Q: The target is 2-amino-4-hydroxy-6-hydroxymethyldihydropteridine pyrophosphokinase from Bacteroidota: MNQTYLLLGANLGKPLEQLAEARIQIEHHIGRLTKASGLYESEAWGLEDQPNFINQVIKVETILSPDDLLKQTQQIETNLGRVRHEKWGARLIDIDILYYNNSCINQENLTIPHPYIQERNFVLAPLAEIAADFEHPVLHKTNLVLFQNCKDSLSVNILK

The starting minibinder is: MSEEQKIYYRLAEKYGDEITELLIKTRREVKRRKYNVTKEEVRKGFREYLEENLPELSEEEIEILIKYFLVILVHMLWGLNKEEFIEN

The predicted pose of the binder on its target:
């Protein structure tokens, strides 16, 4: 049984509904959600009155390998993007793999830990909420320390 | 809301499937290349897709869509340099 942290992101259409459906699809195709952060809102940088981005980090138990995990996250993104609703228009859900156990993987199409975890508040704020003491296996610092040291200018607000 | 934003949201609603497909494909390609892409390469890909799949779009409409796509893409692909890509 493997432990993975996934970042969910949505902006277009109905982001809260998209995040909820993504969690359902993840439980169905990937594994059991054991922890979920609150929802974090950030402004769309560079545009006024754009709907904000909403992010959430979840912890998932899975029997999938890293490659199969990637394939399933990509399939869920595609499926949710192609489900047409009359009032949603363009919609996009992002599912990024942040950590997979304590593994370090650097393949052509897959890098774990995600190479930019330390660079963004919308990743580190939810990680610090549910995985504060988890140590980044390359940087050898906890998510809480990474969050405290983060120099991202984009602020985030928790919705819950 | 600016006139440009009104145009963007109308197009995003009308062409939601095409826009979603483009953004998904672009996100995957940039990740496959480990974020080794330029703003010019991404803009060219956006324009080629829009011209091929939505030939009814005016030049103004294409430029509006590309402007908004770059903002969305930088947020989705958080390894890209946002100052480089959102230079307006």
């Amino acid at each position: 049984m493997n432990q993975t942290y996934l970042l969910l992101g949505a902006n277009l259409g109905k982001p809260l509904e998209q995040l909820a459906e993504a969690r359902i699809q993840i439980e169905h195709h990937i594994g059991r959600l054991t922890k979920a952060s609150g929802l974090y809102e950030s402004e769309a940088w560079g545009l006024e009155d754009q709907p904000n981005f909403i992010n959430q980090v979840i912890k998932v138990e899975t029997i999938l390998s890293p490659d199969d995990l990637l394939k399933q996250t990509q399939q869920i993104e595609t499926n949710l993007g192609r489900v047409r609703h009359e009032k949603w228009g363009a919609r996009l859900i992002d599912i990024d793999i942040l950590y997979y156990n304590n593994s370090c993987i650097n393949q052509e199409n897959l890098t774990i830990p995600h190479p930019y975890i330390q660079e963004r508040n919308f990743v580190l704020a939810p990680l610090a909420e549910i995985a504060a003491d988890f140590e980044h296996p390359v940087l050898h610092k906890t998510n809480l320390v990474l969050f405290q040291n983060c120099k991202d200018s984009l602020s985030v607000n928790i919705l819950k | 809301m600016s006139e440009e934003q009104k145009i963007y949201y109308r197009l995003a609603e009308k062409y939601g499937d095409e826009i979603t497909e483009l953004l998904i494909k672009t996100r995957r390609e940039v990740k496959r290349r480990k974020y080794n892409v330029t703003k010019e390469e991404v803009r060219k890909g956006f324009r080629e897709y829009l011209e091929e799949n939505l030939p009814e779009l005016s030049e103004e409409e294409i430029e509006i869509l590309i402007k908004y796509f770059l903002v969305i893409l930088v947020h989705m692909l958080w390894g890209l340099n946002k100052e480089e890509f959102i230079e307006n």

All structures and outcomes here are computed predictions, not measurements.

What happens when the first step combines Q5R and K82P?

A: Binder Gln5 rests against target Asp49, while binder Lys82 touches target Trp45 and forms a salt bridge with Asp152. Predicted binding is stronger, making this design the incumbent. Arg5 adds a salt bridge to Asp49 and a hydrogen bond to target Glu48's backbone; Pro82 keeps only the Trp45 contact. Either mutation could be responsible.

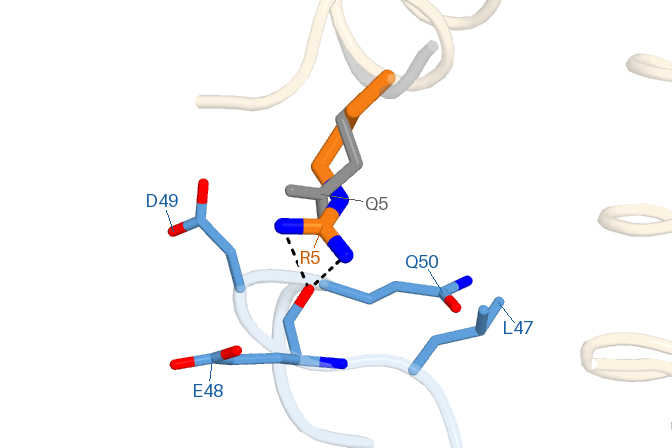
Q5R is shown with the old side chain gray, the new one orange, and target Leu47, Glu48, Asp49 and Gln50 blue. The close-ups each come from a single predicted structure, whose polar contacts are dashed; the text counts only contacts that most of the models share.

Q: What does G79W do?

A: Gly79, in a binder loop, grazes target Tyr116. Predicted affinity decreases, so glycine stays. Tryptophan lies against Tyr116, but binder Arg28 loses its salt bridge to target Glu77. The loop may need glycine's small size or flexibility.

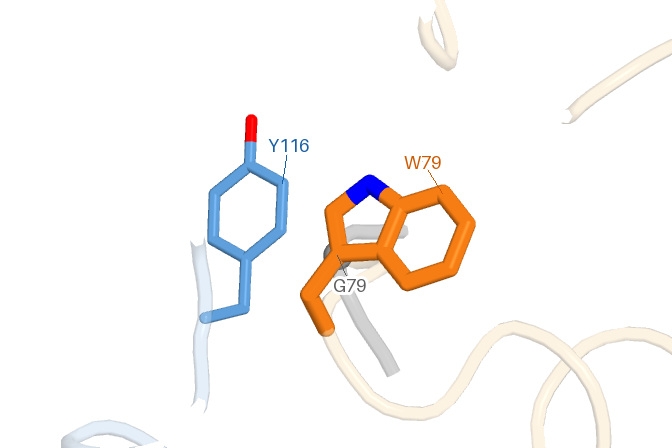
G79W is shown beside target Tyr116.

Q: And A12V?

A: Ala12, in the binder's first helix, shares a backbone hydrogen bond with target Ala90. Valine increases predicted affinity and joins the incumbent. It keeps that bond and also nestles against Ala90, probably filling spare room with its larger nonpolar side chain.

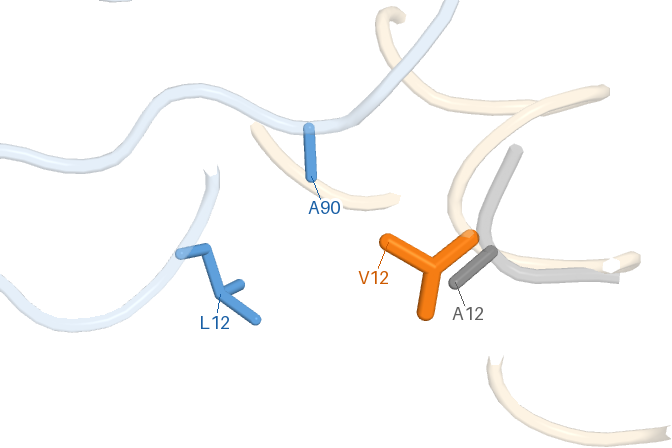
A12V is shown with target Leu12 and Ala90.

Q: How does G16P fare?

A: Gly16, in the binder's second helix, lightly brushes target Gly89 and Ala90. Predicted binding is weaker, and the mutation is dropped. Proline presses against both, but binder Val12 and Ile19 lose their hold on Ala90, including the backbone hydrogen bond. The rigid ring seems to disturb this close fit.

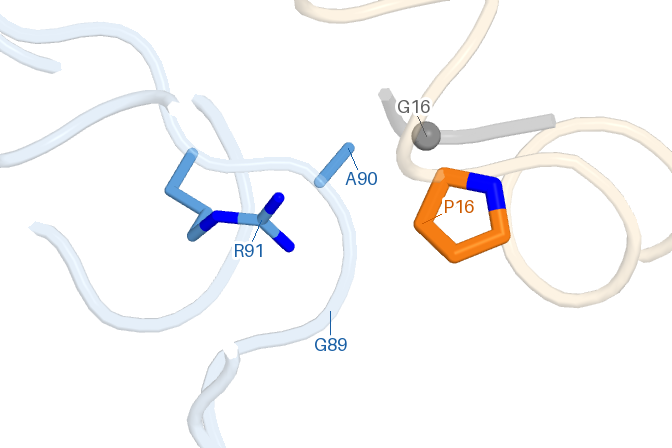
G16P is shown with target Gly89, Ala90 and Arg91.

Q: What about K34Y?

A: From a binder loop, Lys34 hydrogen-bonds to target Asn106, Thr111 and the Gln107 backbone, and touches Glu108. Predicted binding is far weaker, so lysine stays. Tyrosine bonds to the Gln107 and Glu108 backbones but misses Asn106 and Thr111, and binder Val12 loses its backbone bond. Lysine's flexible, charged tip probably suits this polar site better than a bulky ring.

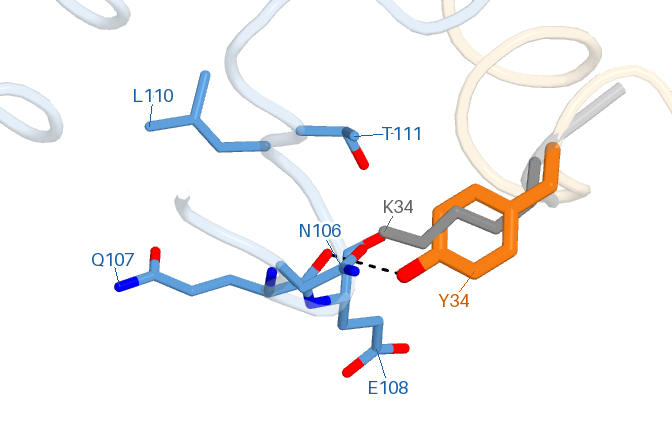
K34Y is shown among target Asn106, Gln107, Glu108 and Thr111.

Q: What comes of M76S?

A: Met76, in the binder's fourth helix, lies against target Leu92 and Asp94. Predicted affinity increases, and serine is carried forward. It trades that packing for a hydrogen bond to Asp94, while binder Trp78 gains contacts with target Asp96, Leu98 and Ile117. A small hydroxyl side chain plausibly suits the carboxylate and lets Trp78 settle in.

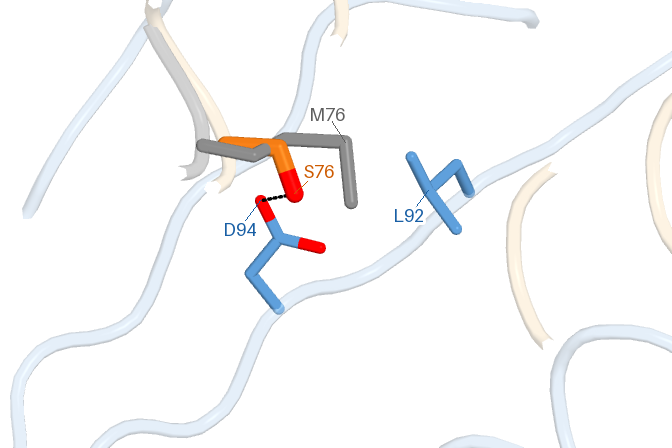
M76S is shown with target Leu92 and Asp94.

Q: What does D17N change?

A: Asp17, in the binder's second helix, forms a salt bridge with target Arg84. Predicted binding is about the same, so the incumbent stands. Asparagine makes no lasting target contact, suggesting that the bridge contributes little.

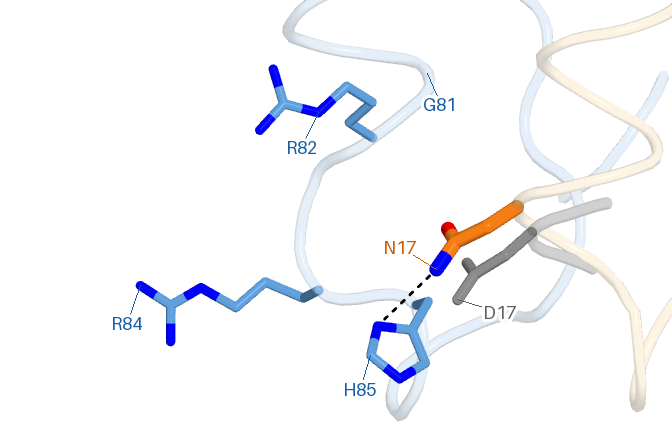
D17N is shown near target Gly81, Arg82, Arg84 and His85.

Q: And S2N?

A: Ser2, near the binder's amino terminus, has no consistent partner on the target. Predicted affinity hardly moves, and serine stays. Asparagine finds no partner either, which likely explains the result.

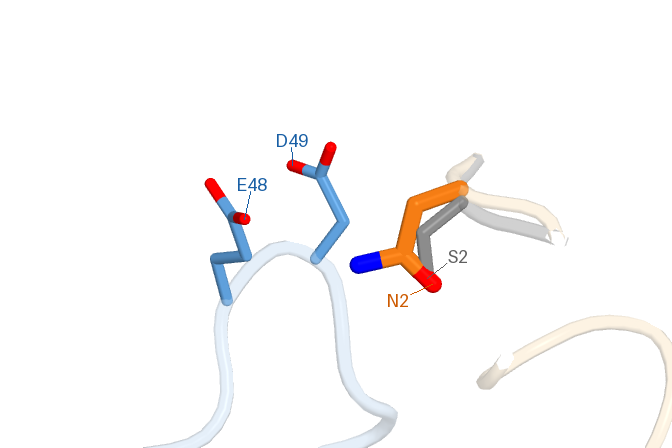
S2N is shown with target Glu48 and Asp49.

Q: What if G16P comes with E63K?

A: Binder Gly16 skims target Gly89 and Ala90, while Glu63, in the binder's fourth helix, makes no stable contact. The pair decreases predicted affinity and is discarded. Lys63 remains unengaged; Pro16 again meets Gly89 and Ala90 as binder Val12 loses its backbone bond. Given its earlier effect alone, proline is the likely cause.

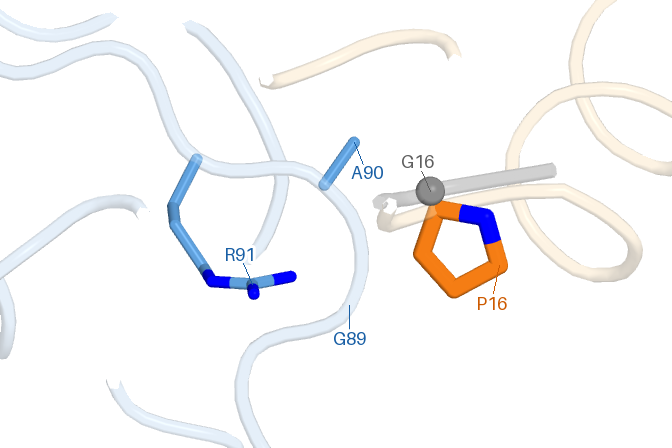
G16P is shown beside target Gly89, Ala90 and Arg91.

Q: How does S76H compare?

A: Binder Ser76 hydrogen-bonds to target Asp94. With histidine, predicted binding is weaker, so serine remains. His76 keeps the bond and adds packing against target Phe53, Leu92 and Asp94, yet binder Arg5 loses contacts with target Asp49 and Gln50. Since methionine also trails serine, bulk here may shift how the binder sits.

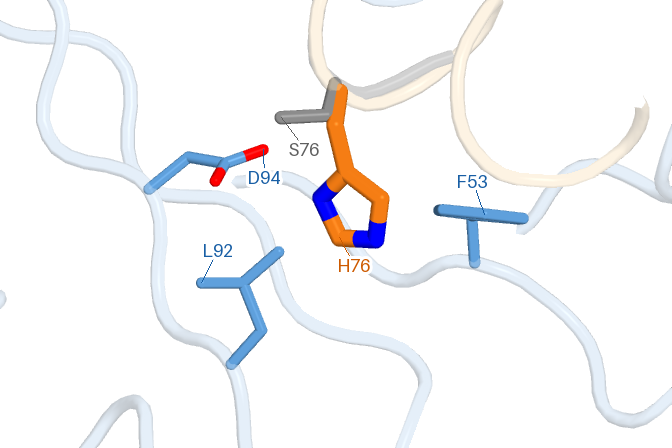
S76H is shown with target Phe53, Leu92 and Asp94.

Q: What about K14E together with E52K?

A: Lys14 and Glu52, in the binder's first and third helices, have no persistent target contacts. Predicted affinity is essentially unchanged, and neither mutation is kept. The replacements also leave the target alone, so these charge reversals probably fall outside the interface.

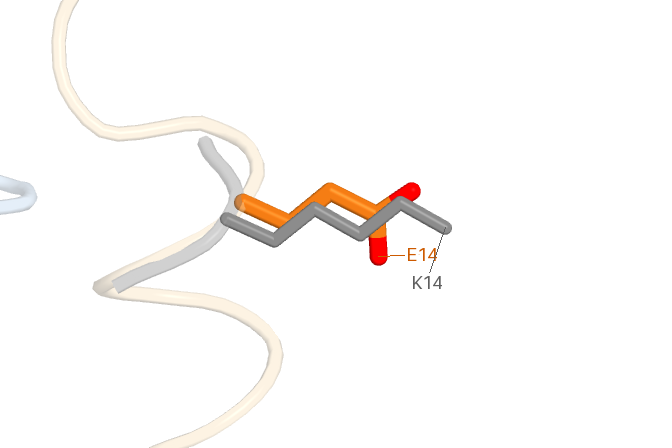
K14E is shown with no target residue near enough to draw.

Q: What happens on reverting position 5 with R5Q?

A: In the incumbent, Arg5 touches target Asp49 and Gln50 and bonds to the Asp49 backbone. Predicted binding holds about level, and arginine stays. Glutamine bonds to target Glu48's backbone instead. Arginine thus looks dispensable, hinting that K82P mattered in the first step, though that mutation never appears alone.

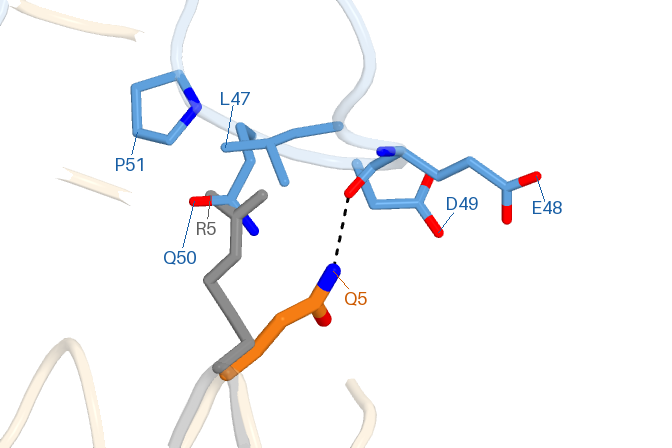
R5Q is shown along target residues Leu47 to Pro51.

Q: And G79F?

A: Binder Gly79 has only glancing contact with target Tyr116. Phenylalanine makes predicted binding weaker and is set aside. Its backbone bonds to target Arg120, but binder Trp78 loses its packing there and its bond to target Asp96. As with G79W, a large ring may distort the loop.

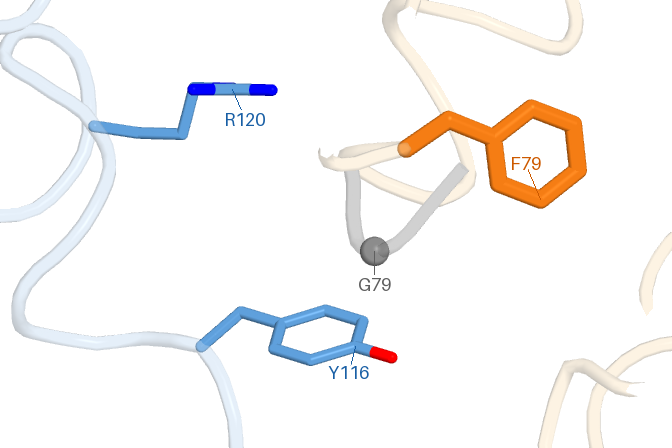
G79F is shown with target Tyr116 and Arg120.

Q: What does a step pairing E13L with P82V do?

A: Binder Glu13 just reaches target Gly89, and binder Pro82 leans on target Trp45. There is little change in predicted affinity, so the incumbent remains. Leu13 only brushes the target loop from Glu86 to Gly89, while Val82 keeps the Trp45 contact. Proline itself seems unnecessary there.

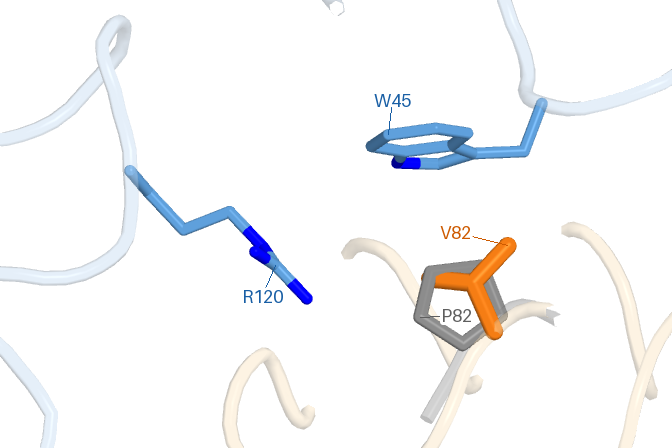
P82V is shown with target Trp45 and Arg120.

Q: How about W78L?

A: Trp78, in a binder loop, sits among target Leu7, Leu98, His114, Tyr116, Ile117, Phe122 and Val123, and hydrogen-bonds to Asp96 and, through its backbone, Arg120. Predicted binding stays much the same, and tryptophan is retained. Leucine loses those bonds but still touches Leu7, His114, Tyr116, Phe122 and Val123, while binder Val74's backbone picks up Arg120. The remaining hydrophobic contact may be enough.

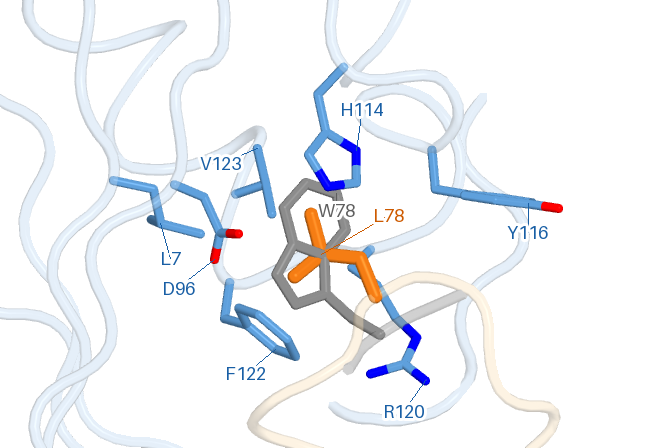
W78L is shown among target Leu7, Asp96, His114, Tyr116, Arg120, Phe122 and Val123.

Q: Which design is best overall?

A: The incumbent, carrying Q5R, A12V, M76S and K82P, has far stronger predicted binding than the start and a confidently modelled interface. Its sequence is: MSEERKIYYRLVEKYGDEITELLIKTRREVKRRKYNVTKEEVRKGFREYLEENLPELSEEEIEILIKYFLVILVHSLWGLNPEEFIEN

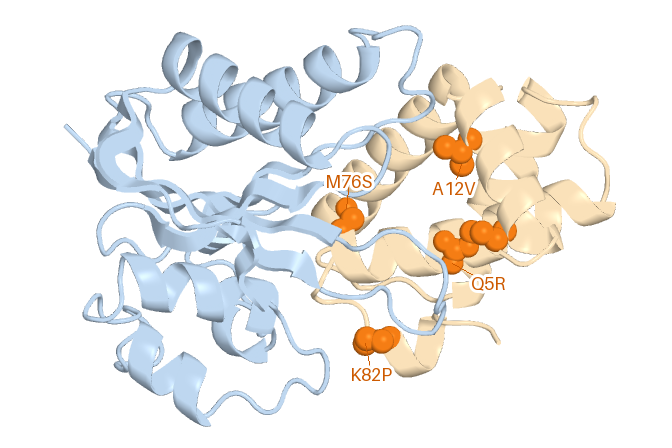
The final complex is shown with the target pale blue, the binder pale orange and the mutated side chains as orange spheres.

Q: What does this target want from a binder?

A: The predictions favor valine at binder position 12 against target Ala90, lysine at 34 for target Asn106 and Thr111, and a small hydrogen-bonding side chain at 76 facing target Asp94. Position 78 accepts tryptophan or leucine in its largely hydrophobic pocket, 82 proline or valine against target Trp45, and 5 arginine or glutamine.

Binder Arg27, Arg28 and Lys31 meet the target's acidic patch of Glu77, Asp94 and Asp96, and binder His75 lies among aromatic rings, though no step tests their importance.

The predictions disfavor proline at 16, tyrosine at 34, bulk at 76 and aromatic replacements for binder Gly79. Added local contact often comes with lost contacts elsewhere, so each mutation is best judged across the whole interface.